User: The target is a Gcp-like domain-containing protein from Zetaproteobacteria.

Target sequence: MKQSMNILALDTATDITCACLHVNGHDYPAALDGGQRIRSTGIMPLLTGLLEQAGLEWKQLQLLAFSQGPGSFTGLRIGAATLAGINAGLHLPVLHLSSLAVTARQAAVTDQLWVVEDARAGEAFVGCYQDDAAVMPERCMQWQDIVSQLPPGRFVCHAEPPVAMPGWQRQPLLLDRATALGQQVQAVLPAQDKQCALPVYPAPAYMQLSQAERSAHAR

Starting minibinder: MKSEEERREEQAEEALRRFKRILKEELEEFEEEFSEDDEEDEEEIEEFKEYLKDLFKRFKKLLKEIFS

Predicted structure:
């Protein structure tokens, strides 16, 4: 590519709903103020506002990016429906991102880093990253199993852990999530010719669901 | 004979029908993941429906801009 692409990224996998627009080498990050994710009717105004801020028309977008999970089942469905709706008109390729990798990007740690995000019902989504790459499969685990079974190390977590974490060293989340989302897009962006193989439909990546979500989805 | 404006309106209407079908499929898949016997599930389904209705309304305006 001789010029940077116009890319719109959306993340609805966590309690922080955010987006980032990349235009002419500049990122325009934005996030919704609090509230429940399912009632965040501000997503389309958020995206429209970013395009307006950058002076970009919808038809000038070239790539969508979707934080596909792990995360909230309902939040991921909302994000997927939003991007699928946009693509009913635009038919853009969709780059998929790990939501835990976005969280890892929020930390200023390049050495080994655990990402632990609350998954309700006493569980958490767990990833481990080194040099911006996952070093194990992401999974859902009970908090007590994280503490008892994993080697203690540096970690990040948006919410306060519901258990004591002896030997673990919590790291600050130094970047806001929207900024990290934009950086993660650039870090994983494929070569131009490989973008032709990207899907046009967002696909949430469900892993083993939390105990509460498993109860909601029948057994 | 159709004007360019009429052709653009037809494209927008076709995109809108595709989006409506996509949303209907998403709602059906969402409902299949839940039980009607659970009060929390019913509330979550209804909130998702309300979001999809709002999304559909906003998308109508977007399509006019894309095809204008």
């Amino acid at each position: 590519m001789k010029q940077s692409m116009n890319i719109l990224a959306l993340d609805t996998a966590t309690d922080i709903t955010c987006a980032c627009l990349h235009v002419n080498g500049h990122d325009y990050p934005a996030a919704l103020d609090g509230g429940q994710r399912i009632r965040s009717t501000g997503i389309m105004p958020l995206l429209t506002g970013l395009l307006e801020q950058a002076g970009l028309e919808w038809k000038q977008l070239q790539l969508l990016a979707f934080s596909q999970g792990p995360g909230s089942f309902t939040g991921l469905r909302i994000g997927a429906a939003t991007l699928a709706g946009i693509n009913a008109g635009l038919h853009l390729p969709v780059l998929h991102l790990s939501s835990l990798a976005v969280t890892a990007r929020q930390a200023a740690v390049t050495d080994q880093l655990w990402v632990v995000e609350d998954a309700r019902a006493g569980e958490a989504f767990v990833g481990c990253y080194q040099d911006d790459a996952a070093v194990m499969p992401e999974r859902c685990m009970q908090w007590q199993d994280i503490v008892s079974q994993l080697p203690p190390g540096r970690f990040v977590c948006h919410a306060e852990p519901p258990v004591a974490m002896p030997g673990w060293q919590r790291q600050p989340l130094l970047l806001d999530r929207a900024t990290a989302l934009g950086q993660q897009v650039q870090a994983v962006l494929p070569a131009q010719d490989k973008q032709c193989a990207l899907p046009v439909y967002p696909a949430p990546a469900y892993m083993q669901l939390s105990q509460a979500e498993r109860s909601a989805h029948a057994r | 004979m159709k004007s360019e404006e009429e052709r653009r309106e037809e494209q927008a209407e076709e995109a809108l029908r595709r989006f409506k079908r996509i949303l209907k499929e998403e709602l059906e898949e969402f409902e299949e993941e839940f039980s009607e016997d659970d009060e929390e599930d019913e509330e979550e389904i209804e909130e998702f429906k309300e979001y999809l209705k709002d999304l559909f309304k906003r998308f109508k305006k977007l399509l006019k801009e894309i095809f204008s």

Model: Every structure and every verdict on binding here comes from prediction, not measurement.

User: What does A12V do in the binder?

Model: A12V is predicted to be neutral. Neither alanine nor valine at this helix 1 position makes lasting contact with the target, so the starting design stays.

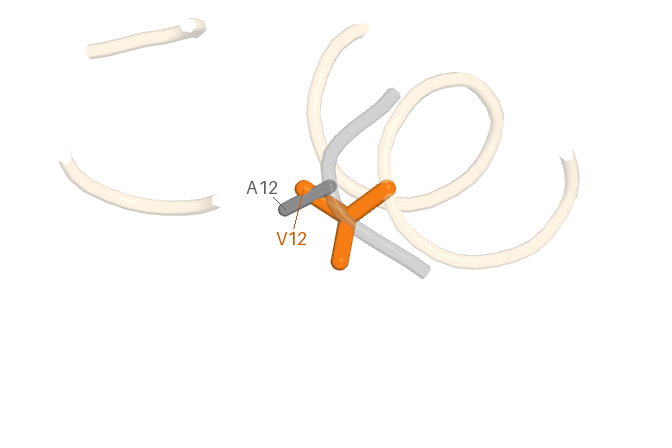
A12V, with the old side chain gray and the new one orange; target residues, blue in close-ups, are too distant to appear. Dashes in these pictures mark polar contacts in a single prediction; the text counts only contacts that most of the models share.

User: What about L23I?

Model: L23I is expected to make little difference and is not kept. The helix 1 leucine only grazes target A81, and isoleucine finds no regular partner. Binder E33 gains a salt bridge to target R77, without evident benefit.

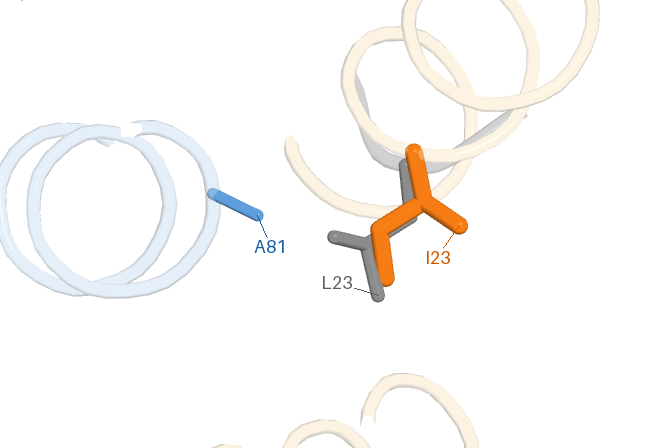
L23I with target A81.

User: How does F67L fare?

Model: By the model, the F67L mutant is about as likely to bind as the starting design. F67, at the end of helix 2, just brushes target G89, and leucine gives up that marginal contact. F67 stays.

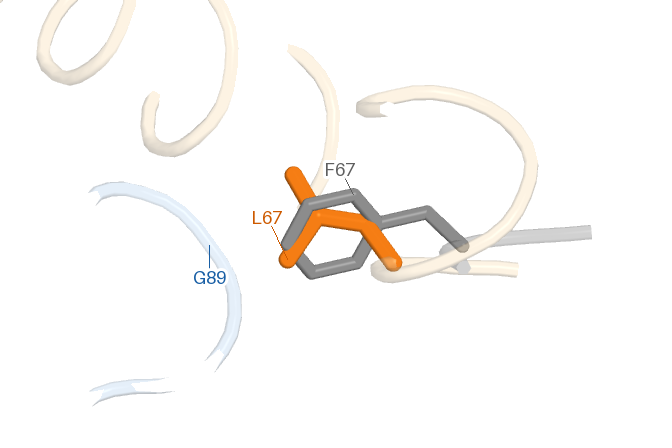
F67L with target G89.

User: And E29I?

Model: E29I is expected to help. In helix 1, a salt bridge to target R77 becomes nonpolar contact with the same residue, while binder Y51 loses touch with target I43. Arginine has a hydrocarbon stretch below its charged tip, and binder E26 already offers a countercharge, so covering R77 may be worth more than a second acid. This mutant becomes the best design so far.

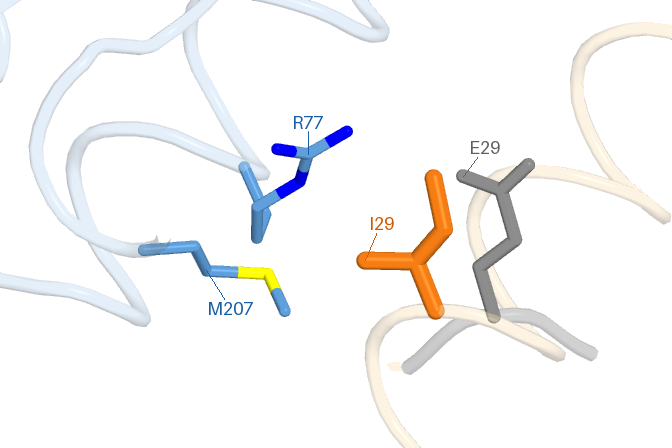
E29I with target R77 and M207.

User: What happens with E33Y/L62V?

Model: E33Y/L62V is predicted to be beneficial relative to the E29I design. In helix 1, tyrosine lies against target F73, as glutamate does. In helix 2, the shorter valine keeps leucine's contact with target W58 but loses target I86. An aromatic ring plausibly suits F73 better than an acid, but the replacements come together, so neither can take the credit. Both are carried forward.

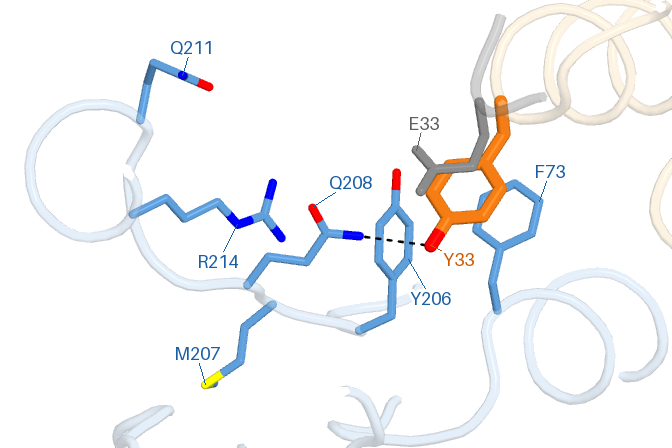
E33Y with target F73 and others, including Y206, M207 and R214.

User: What is the effect of F67R?

Model: The predicted effect of F67R is negative, so it is dropped. In the best design so far, F67 rests against target G89. Arginine holds no contact, and a new one between binder I29 and target F73 does not compensate. Leucine is tolerated here in the starting design without reaching G89, so the cost may come from introducing a charge, or from F67 now being more engaged.

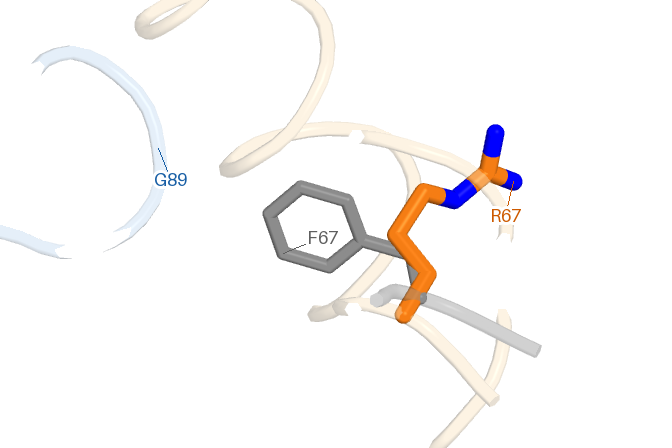
F67R with target G89.

User: How about Y51F?

Model: Y51F makes the design more likely to bind, by the model. The helix 2 tyrosine touches target S40, I43 and I78 and hydrogen-bonds to target T82, whereas phenylalanine keeps only S40 and I78. Those losses do not explain the gain. Possibly, taking the hydroxyl out of water costs more than its hydrogen bond repays. Y51F joins the best design so far.

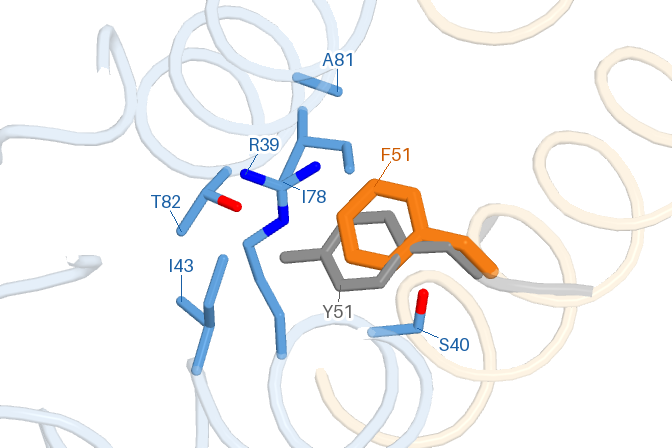
Y51F with target R39, S40, I43, I78, A81 and T82.

User: What does L63E do?

Model: L63E is expected to hurt. The helix 2 leucine sits against target A88, while glutamate has no stable partner. Nearby, binder E65 takes over from V62 against target W58, and binder R58 gains a hydrogen bond to the backbone of target T41. These shifts apparently cannot offset placing a charge beside a nonpolar patch. L63 stays.

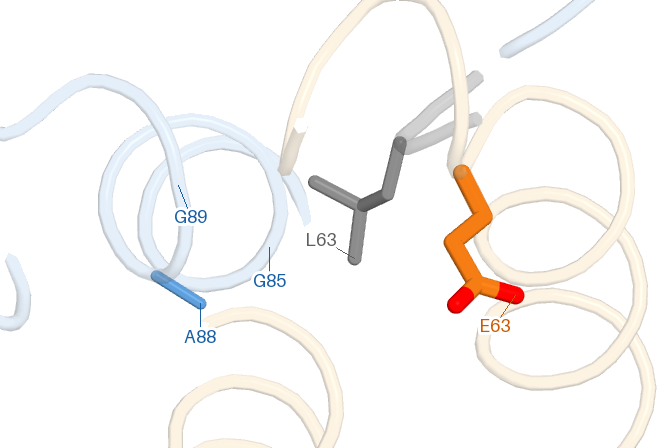
L63E with target G85, A88 and G89.

User: And E25K/L55V?

Model: E25K/L55V is predicted to be deleterious, and neither replacement is kept. Position 25 in helix 1 does not engage the target with either side chain. In helix 2, L55 spans target M44, A81 and T82, but valine reaches only M44, although binder F51 picks up A81. The shorter side chain is a plausible cause, but the charge reversal at 25 cannot be ruled out.

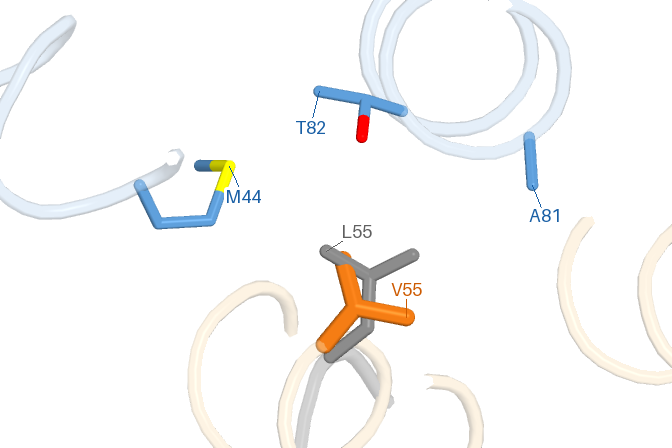
L55V with target M44, A81 and T82.

User: What comes of E47Y?

Model: E47Y leaves predicted binding about the same. The helix 2 glutamate only skims target Q36. Tyrosine hydrogen-bonds to that residue's backbone and lies against target R37, S40, T74 and I78. The contacts do not explain why this wider footprint brings no gain. E47 is retained.

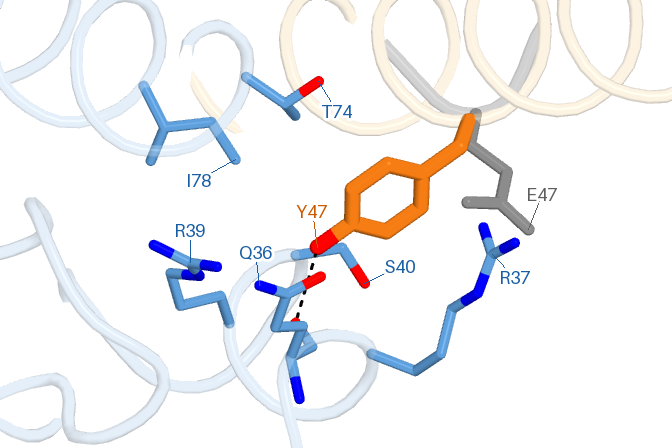
E47Y with target Q36, R37, R39, S40, T74 and I78.

User: How does R58P fare?

Model: R58P is expected to hurt badly and is discarded. Arginine lies along target M44 and P45, while proline keeps only M44. Contact with target T82 also passes from binder L55 to F59. Proline lacks the backbone NH needed for helical hydrogen bonding, so it probably disturbs helix 2 amid several interface residues.

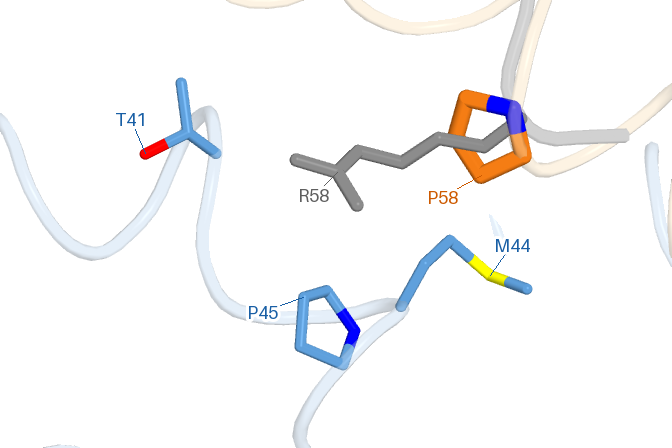
R58P with target T41, M44 and P45.

User: What about E25L/E26D?

Model: The predicted effect of E25L/E26D is negligible. In helix 1, position 25 still has no lasting target contact, and aspartate at 26 preserves the salt bridge to target R77. The shorter acid seems sufficient, at least in this pairing. Neither replacement is carried forward.

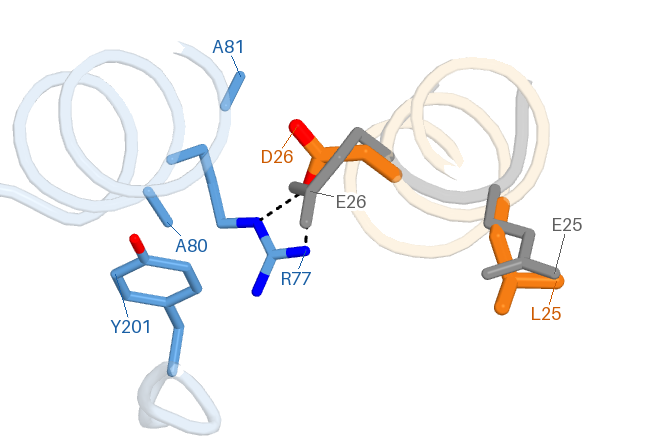
E25L/E26D with target R77, A80, A81 and Y201.

User: What does V62I change?

Model: V62I is predicted to be neutral. Both branched, nonpolar side chains meet target W58 from helix 2, and isoleucine's extra carbon finds no new partner. V62 stays.

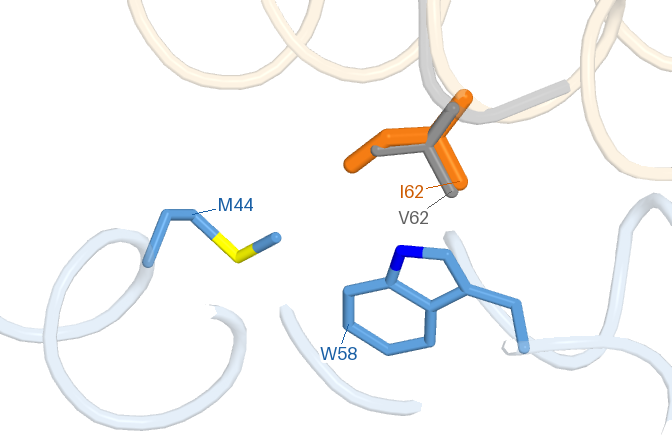
V62I with target M44 and W58.

User: And R18Q?

Model: R18Q is expected neither to help nor to hurt. The helix 1 arginine hydrogen-bonds to the backbone of target A88, whereas glutamine makes only glancing contact with target H91. That hydrogen bond therefore appears dispensable. The best design so far is unchanged.

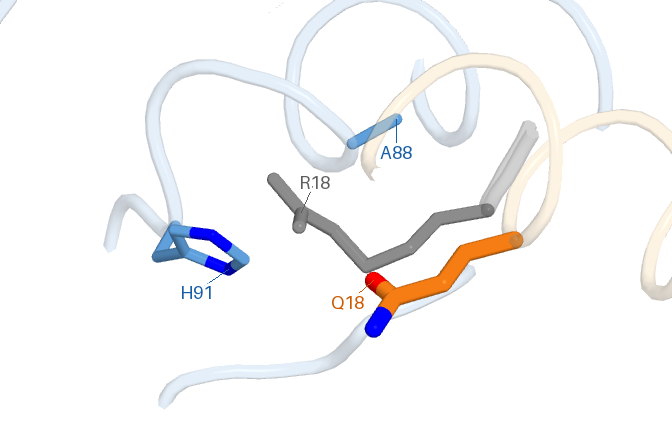
R18Q with target A88 and H91.

User: What happens with Y33F?

Model: The Y33F mutant is about as likely to bind as the best design so far, by the model. Y33 touches target F73 and, in this background, hydrogen-bonds to target E213. Phenylalanine loses that bond but contacts target F73, L209, E213 and H217, and its backbone hydrogen-bonds to H217. The exchange seems even, suggesting that either ring serves. Y33 remains.

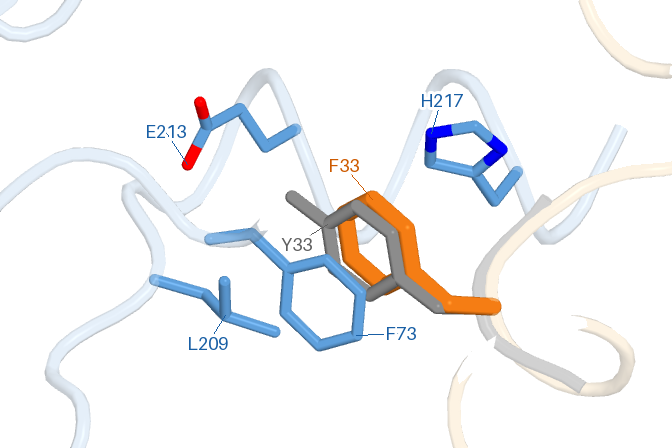
Y33F with target F73, L209, E213 and H217.

User: What is the effect of F48E?

Model: F48E is predicted to be strongly deleterious and is not kept. The helix 2 phenylalanine nestles against target R77 and I78. With glutamate, the model cannot place the binder reliably, so there are no new contacts to interpret. This site probably needs nonpolar bulk, even with the positive charge of R77 nearby.

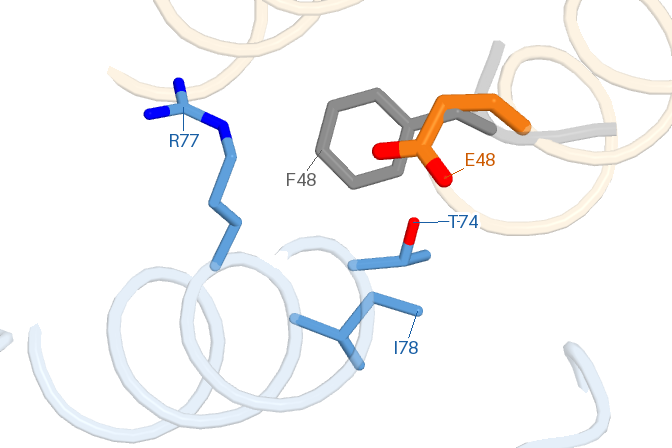
F48E with target T74, R77 and I78.

User: Which design is best overall?

Model: It is E29I/E33Y/Y51F/L62V, which has a confidently modelled interface and is predicted to be far more likely to bind than the starting design.

Final sequence: MKSEEERREEQAEEALRRFKRILKEELEIFEEYFSEDDEEDEEEIEEFKEFLKDLFKRFKKVLKEIFS

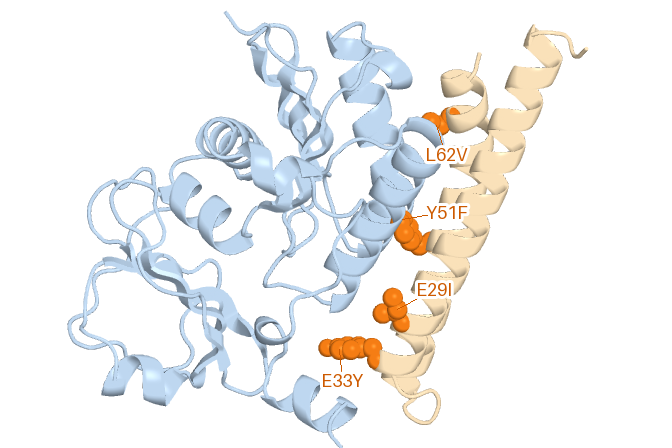
The whole final complex, with the target pale blue, the binder pale orange and the side chains of E29I/E33Y/Y51F/L62V as orange spheres.

User: What does this target want from a binder?

Model: The predictions favor two helices presenting a largely nonpolar face. On helix 1, they favor isoleucine at 29 against target F73 and R77, and accept either tyrosine or phenylalanine at 33 beside F73. An acid at 26 pairs with R77. Binder F19, I22 and F30, along with F34 in the loop, add contacts whose importance is untested.

On helix 2, they favor phenylalanine at 48 and 51 around target I78, with no hydroxyl at 51. The best design also has L55 and R58 against target M44, L63 against target A88, and valine at 62 against target W58, where isoleucine does as well. Binder F59 and I66 extend this face but are likewise untested.

The predictions argue against an acid at 48 or 63, arginine at 67, proline within helix 2 and, less certainly, a shorter side chain at 55. They do not simply reward more contacts: tyrosine at 47 adds several without benefit, while phenylalanine at 51 gives some up and is expected to help.